Target, the PTS system lactose-specific EIIA component: MNREEMTLLGFEIVAYAGDARSKLLEALKAAENGDFAKADSLVVEAGSCIAEAHSSQTGMLAREASGEELPYSVTMMHGQDHLMTTILLKDVIHHLIELYKRGAK

Starting nanobody (VHH): QLQLVESGGGLVQAGGSMRLSCAASGSVDKYVMGWHRQAPGKQRELVAAIAGGYTLYDDSVKGRFTISRDNTKNTVYLQMNSLKVEDTAVYYCARFTLLQRLYRYWGQGTQVTVSS

This is the structural model for those sequences.
């Protein structure tokens, strides 16, 4: 894998993690407005985006662990940051939606 | 199998504009789509890429080129403004993904020639 390929892979991760984050934020807005069916659907959609990006990251970890020297790319590092923060948001999203549900009478 | 067909190339004077199109036989929505170019005697180089709502440009074309797509027509565009002689190359449309273990697919290319 050359540096251009690593950069394009990093860009792919940034894009999918960014799309997932946007869906999670939209889910919180839907929950705030009482539309919990829409909120849950958006969380599921975000999960699909995250799964695609996470699979690529796991594949690179396995290649490095097997001894492959992977090129450095600032875009790849940025993609990892986007993915990890988006995964964290997804891990806590149910708690945030539940707070909105309890606030709705 | 995916097919990518580039069009819109040709001869243009320096400072002019041109729009390239890439018609795909399948979806472009969930993939990294990009434009690469290859000048005579040089290696193919990335020009621009688009995925989701995000775009990436080579420094040599920032501010002059714009990549876009129409997911309903499975078409990717490259708007090229303020063209320079050094932009002369064969331009290739590509679909890239490593996330699904798919290989990059290339079109046949379209020639862009910028005259001084």

The site was a helical face of the target, with hydrophobic Leu8, Leu9, Phe11, Ala15 and Tyr16 lying among acidic Glu4, Glu5, Glu12 and Asp19. The nanobody's CDR2 gathered around target Phe11, CDR3 covered target Leu8, Leu9 and Glu12, and framework His36 hydrogen-bonded to target Glu4. Numbering is sequential along each chain and follows no antibody scheme. Every structure here was predicted, and the verdicts on binding were computed from those models, not measured.

Round 1 made two CDR2 changes, A51P and L56W, at residues that both rested against target Phe11. The result was a large predicted loss, with no reliable placement of the nanobody. Proline may have distorted the loop, or tryptophan may have crowded the target ring, but the two effects could not be separated.

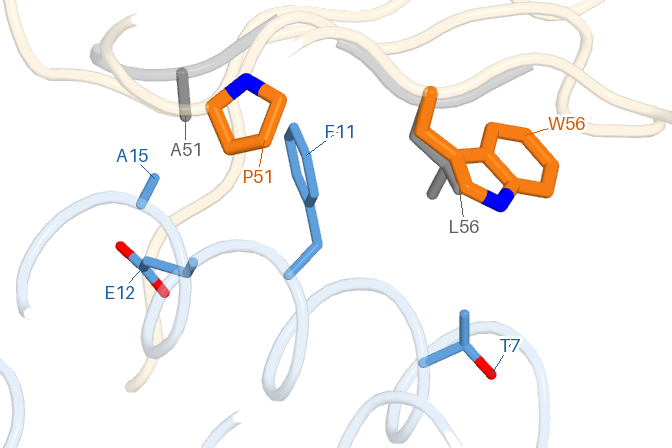
A51P and L56W overlaid on the earlier pose near target Phe11, Glu12 and Ala15, with old side chains gray, new ones orange and target residues blue. The close-ups each come from a single predicted structure, whose polar contacts are dashed; the description keeps to bonds found in a majority of the models.

Round 2 went back to the start for A51F and G52R. Binder Ala51 contacted target Phe11, while Gly52 only grazed target Ala15 and Asp19. By the model, this variant was more likely to bind, and it became the best design so far. Phe51 spread across target Phe11, Glu12, Ala15 and Tyr16, and Arg52 lay against target Tyr16 and formed a salt bridge with Asp19. Hydrogen bonds also appeared from binder Tyr54 to target Asp19 and from the backbone of binder Leu46 to target Glu4. Wider hydrophobic coverage and charge pairing could both have helped.

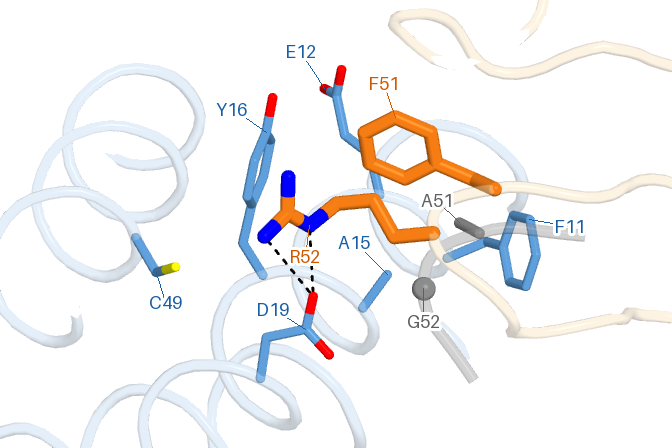
A51F and G52R with target Phe11, Glu12, Ala15, Tyr16 and Asp19.

Round 3 paired T55V in CDR2 with L99Y in CDR3. Thr55 skimmed target Phe11, and Leu99, which had initially touched target Glu12 and Tyr16, now had no consistent partner. Predicted binding stayed about level, so neither change was kept. Val55 remained peripheral, and Tyr99 reached target Ser55 and Ser56. Contact with these small polar side chains apparently added little.

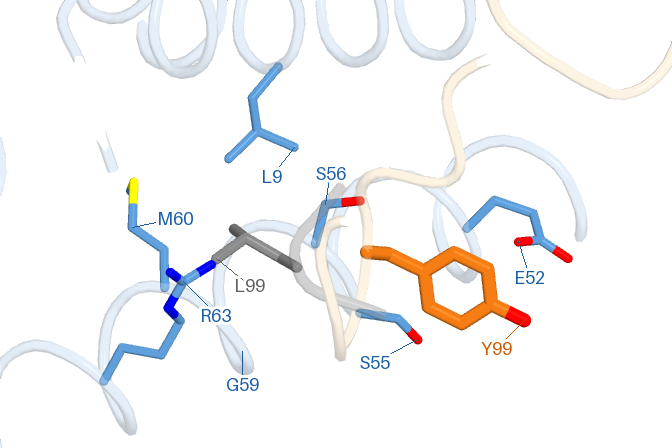
L99Y with target Glu52, Ser55, Ser56 and Gly59.

In round 4, A49M lengthened a small CDR2 side chain that sat against target Phe11. The model rated the variant far less likely to bind and found no dependable bound arrangement. Alanine probably occupied a tight space there, where methionine would have pushed the two surfaces apart.

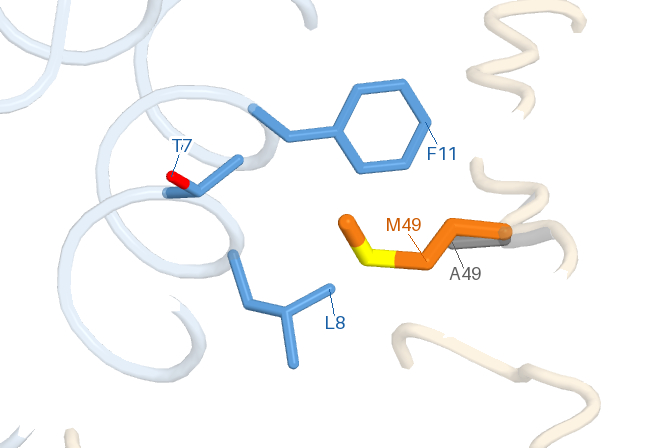
A49M overlaid on the earlier pose, with target Thr7, Leu8 and Phe11.

Round 5 combined L56V with L99Y. Binder Leu56 leaned on target Phe11, whereas Leu99 was unengaged. A large predicted loss followed, and the docking became uncertain. Since L99Y had been tolerated in round 3, suspicion fell on valine, which is shorter than leucine and may have covered the target ring less well.

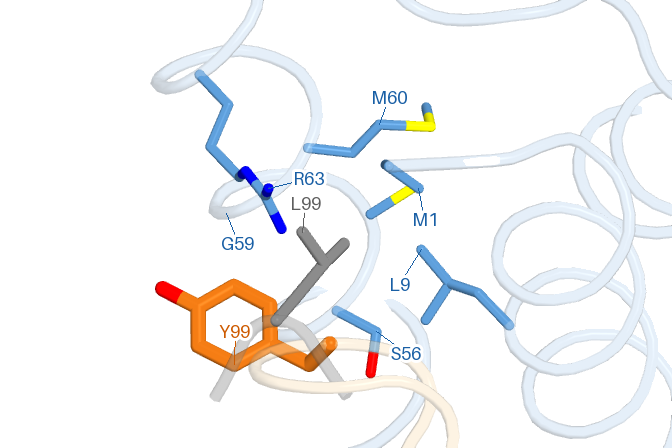
L99Y overlaid on the earlier pose, with target Leu9, Ser56, Met60 and Arg63.

Round 6 tried Q100T, at a CDR3 glutamine with no lasting hold on the target. The prediction hardly moved, and the change was dropped. Thr100 brushed target Gly59, while binder Leu98 lost contact with target Leu9. The position seemed too peripheral for this polar swap to matter.

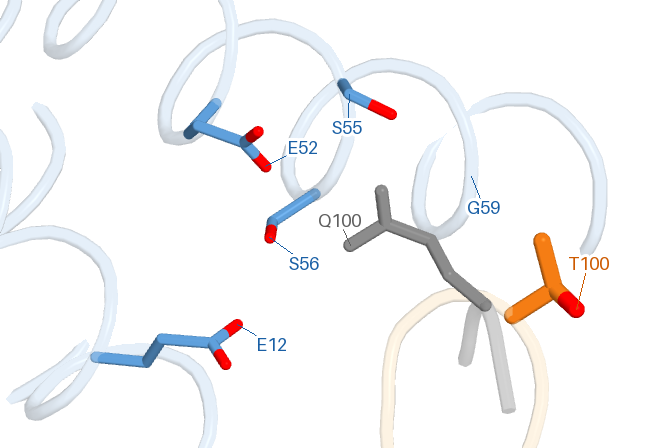
Q100T with target Glu52, Ser55, Ser56 and Gly59.

Round 7 introduced L99K, putting a positive charge in place of the unpartnered CDR3 leucine. This gave a predicted gain and was carried forward. Lys99 made only glancing contact with target Glu52, so direct contacts explained little. Longer-range attraction to an acidic surface was a plausible reason, as was the removal of an exposed hydrophobic group.

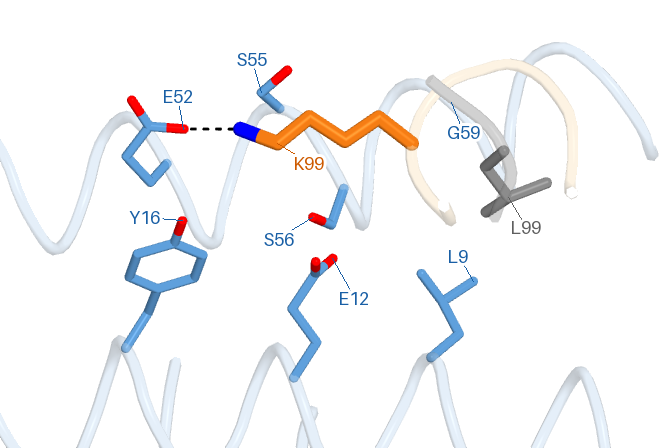
L99K with target Glu12, Tyr16, Glu52 and Ser56.

Round 8 tested F51G, removing the CDR2 ring that spanned target Phe11, Glu12, Ala15 and Tyr16. The predicted loss was large, and no convincing complex emerged. As a lone change, it supported an important role for Phe51. Alanine had been workable in the starting design, however, so glycine's flexibility may have added to the cost of losing the ring.

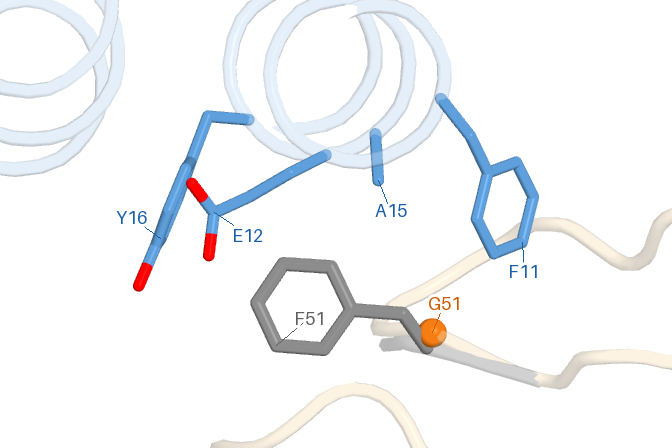
F51G overlaid on the earlier pose, with target Phe11, Glu12, Ala15 and Tyr16.

In round 9 the change was Y54D. This CDR2 tyrosine lay over target Phe11, Ala15 and Gly18 and hydrogen-bonded to both the backbone and side chain of target Asp19. The variant was less likely to bind, by the model. Asp54 still touched target Phe11 and Ala15 but lost the remaining contacts. It was probably too short, and its negative charge a poor match for the nearby target aspartate.

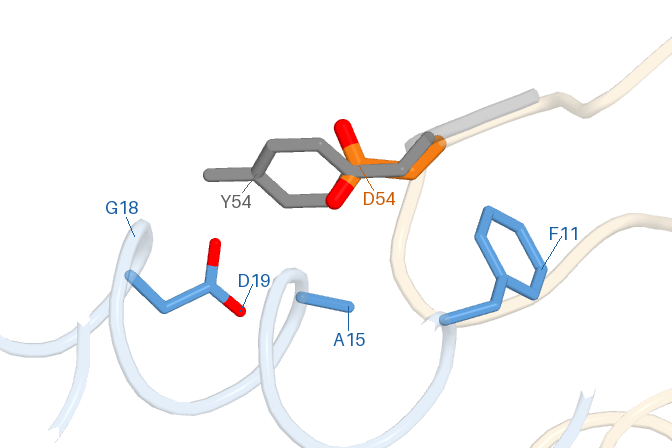
Y54D with target Phe11, Ala15, Gly18 and Asp19.

Round 10 brought together A49S and K99V, replacing the alanine against target Phe11 and the lysine near target Glu52. The pair produced a large predicted loss, leaving the nanobody without a well-defined position. Serine may have put a hydroxyl into a snug nonpolar spot, while valine gave up the charge added in round 7. Either could have contributed.

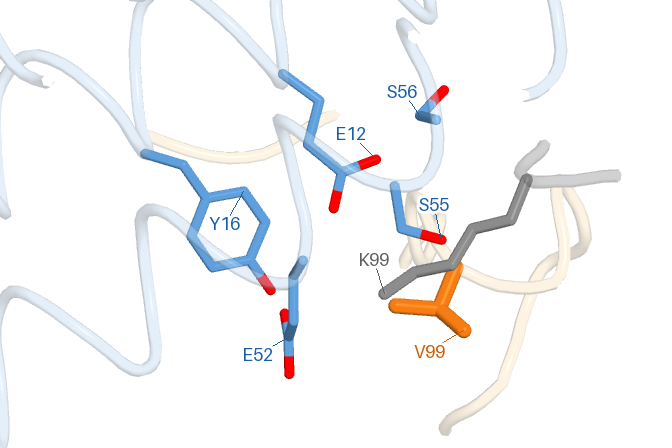
K99V with target Glu12, Tyr16, Glu52 and Ser55.

Round 11 made L56V and R104H. Leu56 contacted target Phe11, and CDR3 Arg104 formed salt bridges with target Glu4 and Glu5. Binding became far less likely in the model. Val56 still met target Phe11, but His104 only grazed target Glu5, and binder Leu98 lost target Glu12. The missing salt bridges offered one explanation, although L56V had now appeared in two large losses.

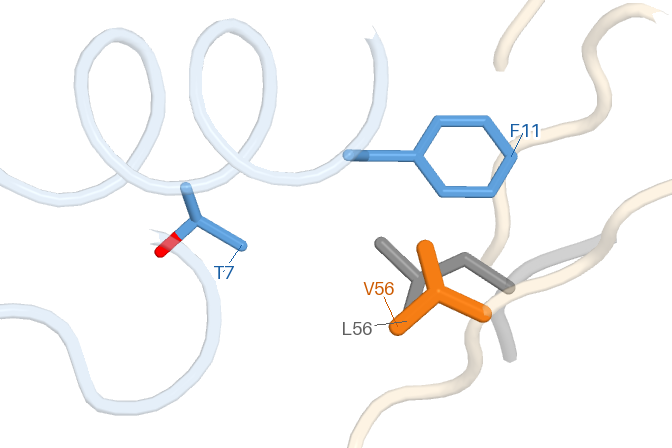
L56V with target Thr7 and Phe11.

For round 12, F51K replaced the ring covering target Phe11, Glu12, Ala15 and Tyr16, and L98M replaced a CDR3 leucine touching target Leu9 and Glu12. The outcome was a large predicted loss. Met98 kept the leucine's partners, and Lys51 even formed a salt bridge with target Glu12. However, binder Arg52 came away from target Tyr16, and binder Tyr54 lost a hydrogen bond to target Asp19. One reading was that a new charge pair could not replace a flat ring that supported its CDR2 neighbors.

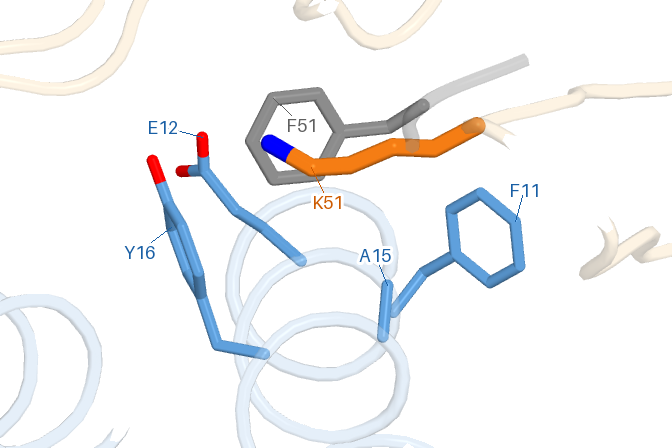
F51K with target Phe11, Glu12, Ala15 and Tyr16.

Round 13 joined V32I in CDR1 with R104Y. Val32 touched target Phe11 and Glu12, and Arg104 paired with target Glu4 and Glu5. The model returned a gain, making this the best design so far. Ile32 contacted only target Phe11, and Tyr104 hydrogen-bonded to target Glu4. Binder Leu102 gained a backbone hydrogen bond to target Glu5 and contact with target Leu8, while binder Leu46 lost some packing against target Glu4. The arginine's salt bridges were evidently replaceable. CDR3 may have settled more closely, though neither change could be credited alone.

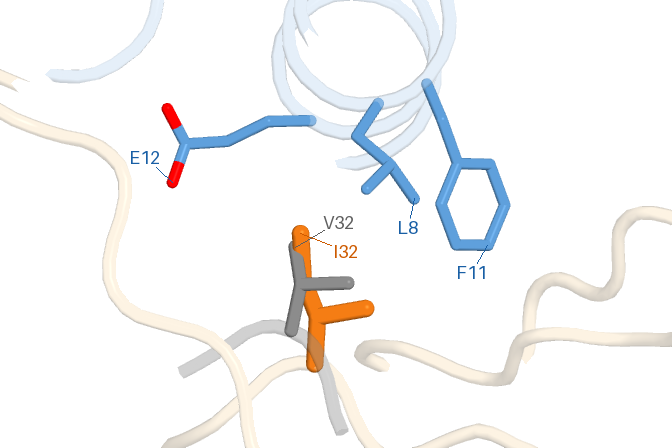
V32I with target Leu8, Phe11 and Glu12.

Round 14 made K99R and L102H in CDR3. By now Lys99 had a salt bridge to target Glu52, and Leu102 lay against target Glu5 and Leu8. The variant was about as likely to bind, by the model, and was set aside. Arg99 paired with target Glu12 and Glu52 and hydrogen-bonded to target Ser56. His102 hydrogen-bonded to target Glu5 but left Leu8, and binder Leu98 lost target Glu12. The added polar contacts may only have offset the lost packing and the cost of shedding water.

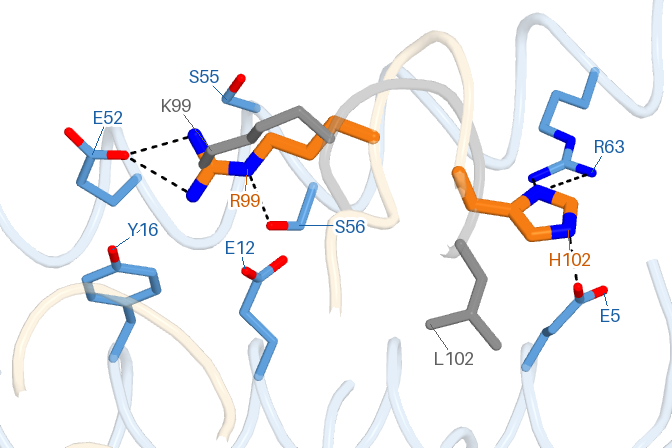
K99R and L102H with target Glu5, Glu12, Glu52 and Ser56.

Round 15 tried F51P with R101S. Phe51 covered the patch around target Ala15, while CDR3 Arg101 paired with target Glu68 and sat against the similarly charged target Arg63. A large predicted loss resulted, with no trustworthy placement. Serine removed both an attraction and a possible repulsion, but the earlier results at position 51 made proline the likelier cause.

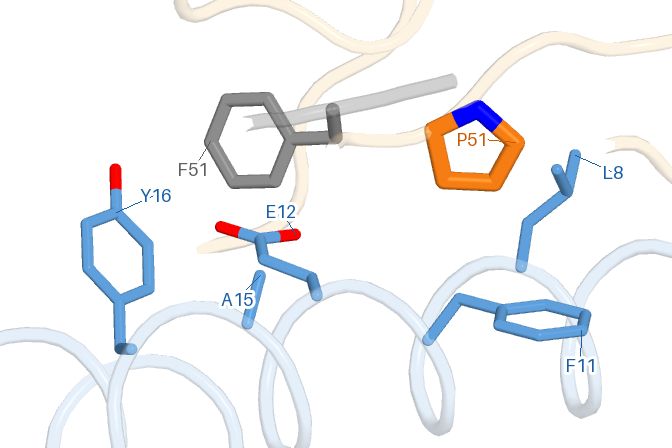
F51P overlaid on the earlier pose, with target Phe11, Glu12, Ala15 and Tyr16.

In round 16, F96I swapped a CDR3 ring resting on target Leu8 for a smaller, branched side chain. The model judged this more likely to bind, and it became the best design so far. Ile96 kept the contact with target Leu8, while binder Leu102 lost it. The contacts did not explain the gain, though isoleucine may simply have fitted the space better.

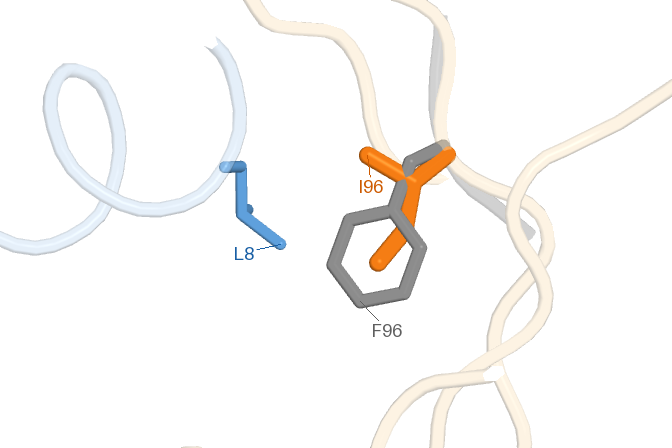
F96I with target Leu8.

Round 17 combined L56N and Y104W, altering the leucine on target Phe11 and the tyrosine bonded to target Glu4. This brought a large predicted loss. Asn56 stayed beside target Phe11 and Trp104 moved to target Leu8, but the hydrogen bonds from binder positions 36 and 104 to target Glu4 disappeared, as did the backbone bond from binder Leu102 to target Glu5. A polar amide against the ring and a disrupted hydrogen-bond network were both plausible costs.

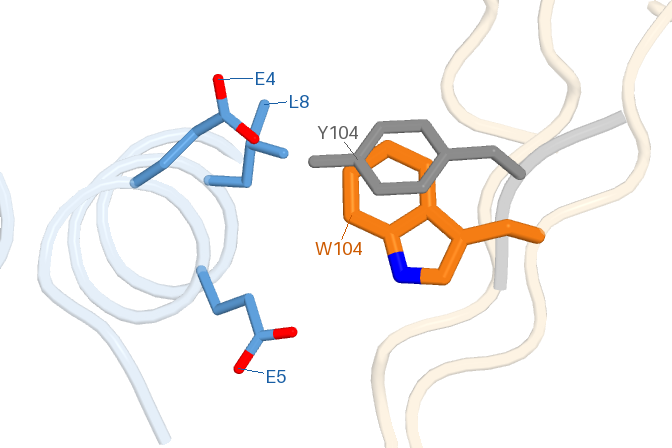
Y104W with target Glu4, Glu5 and Leu8.

Round 18 made R52W and Y104K. Arg52 lay on target Tyr16 and paired with target Asp19, and Tyr104 hydrogen-bonded to target Glu4. The variant was far less likely to bind, by the model, which could not settle on a complex. Losing the salt bridge while adding a bulky ring may have mattered most, since position 104 had previously tolerated a positive charge, but the changes were not tested apart.

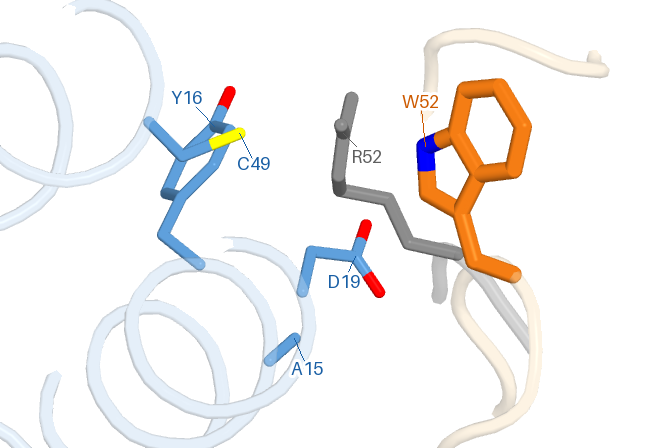
R52W overlaid on the earlier pose, with target Ala15, Tyr16, Asp19 and Cys49.

The best design overall came from round 16 and carried V32I, A51F, G52R, F96I, L99K and R104Y. It showed a large predicted gain over the start, with a confidently modelled interface.

Its sequence: QLQLVESGGGLVQAGGSMRLSCAASGSVDKYIMGWHRQAPGKQRELVAAIFRGYTLYDDSVKGRFTISRDNTKNTVYLQMNSLKVEDTAVYYCARITLKQRLYYYWGQGTQVTVSS

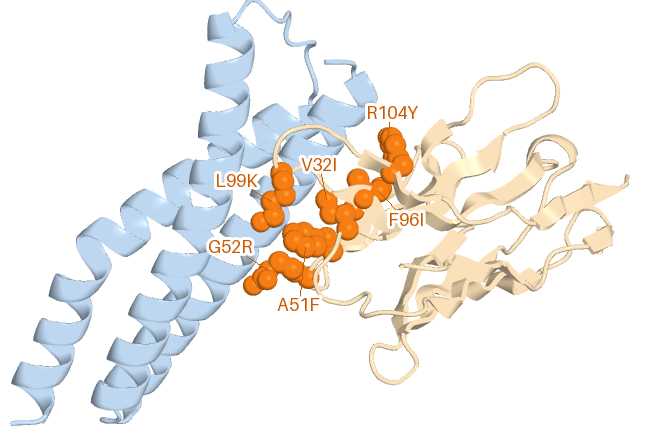
The final complex, with the target pale blue, the binder pale orange and side chains that differ from the start as orange spheres.

Taken together, the predictions favored a close hydrophobic fit around target Phe11, made from a small Ala49, aliphatic Ile32 and Leu56, and aromatic Phe51 and Tyr54. In CDR3 they favored aliphatic Ile96 and Leu98 over the patch at target Leu8 and Leu9. The surrounding acids were best met by polar partners: binder Arg52 and Tyr54 for target Asp19, binder His36 and Tyr104 for target Glu4, the backbone of binder Leu102 for target Glu5, and binder Arg101 for target Glu68. Lysine was preferred to leucine at binder position 99, even though it had no steady contact in the final model.

The changes to avoid, by these predictions, were added bulk at binder position 49 and loss of the ring at 51 or 54. Every variant that replaced Leu56 or Arg52 also fared badly, though always alongside another change. Extra salt bridges did not reliably bring a predicted gain, so the safer course was to preserve the packing around target Phe11 first.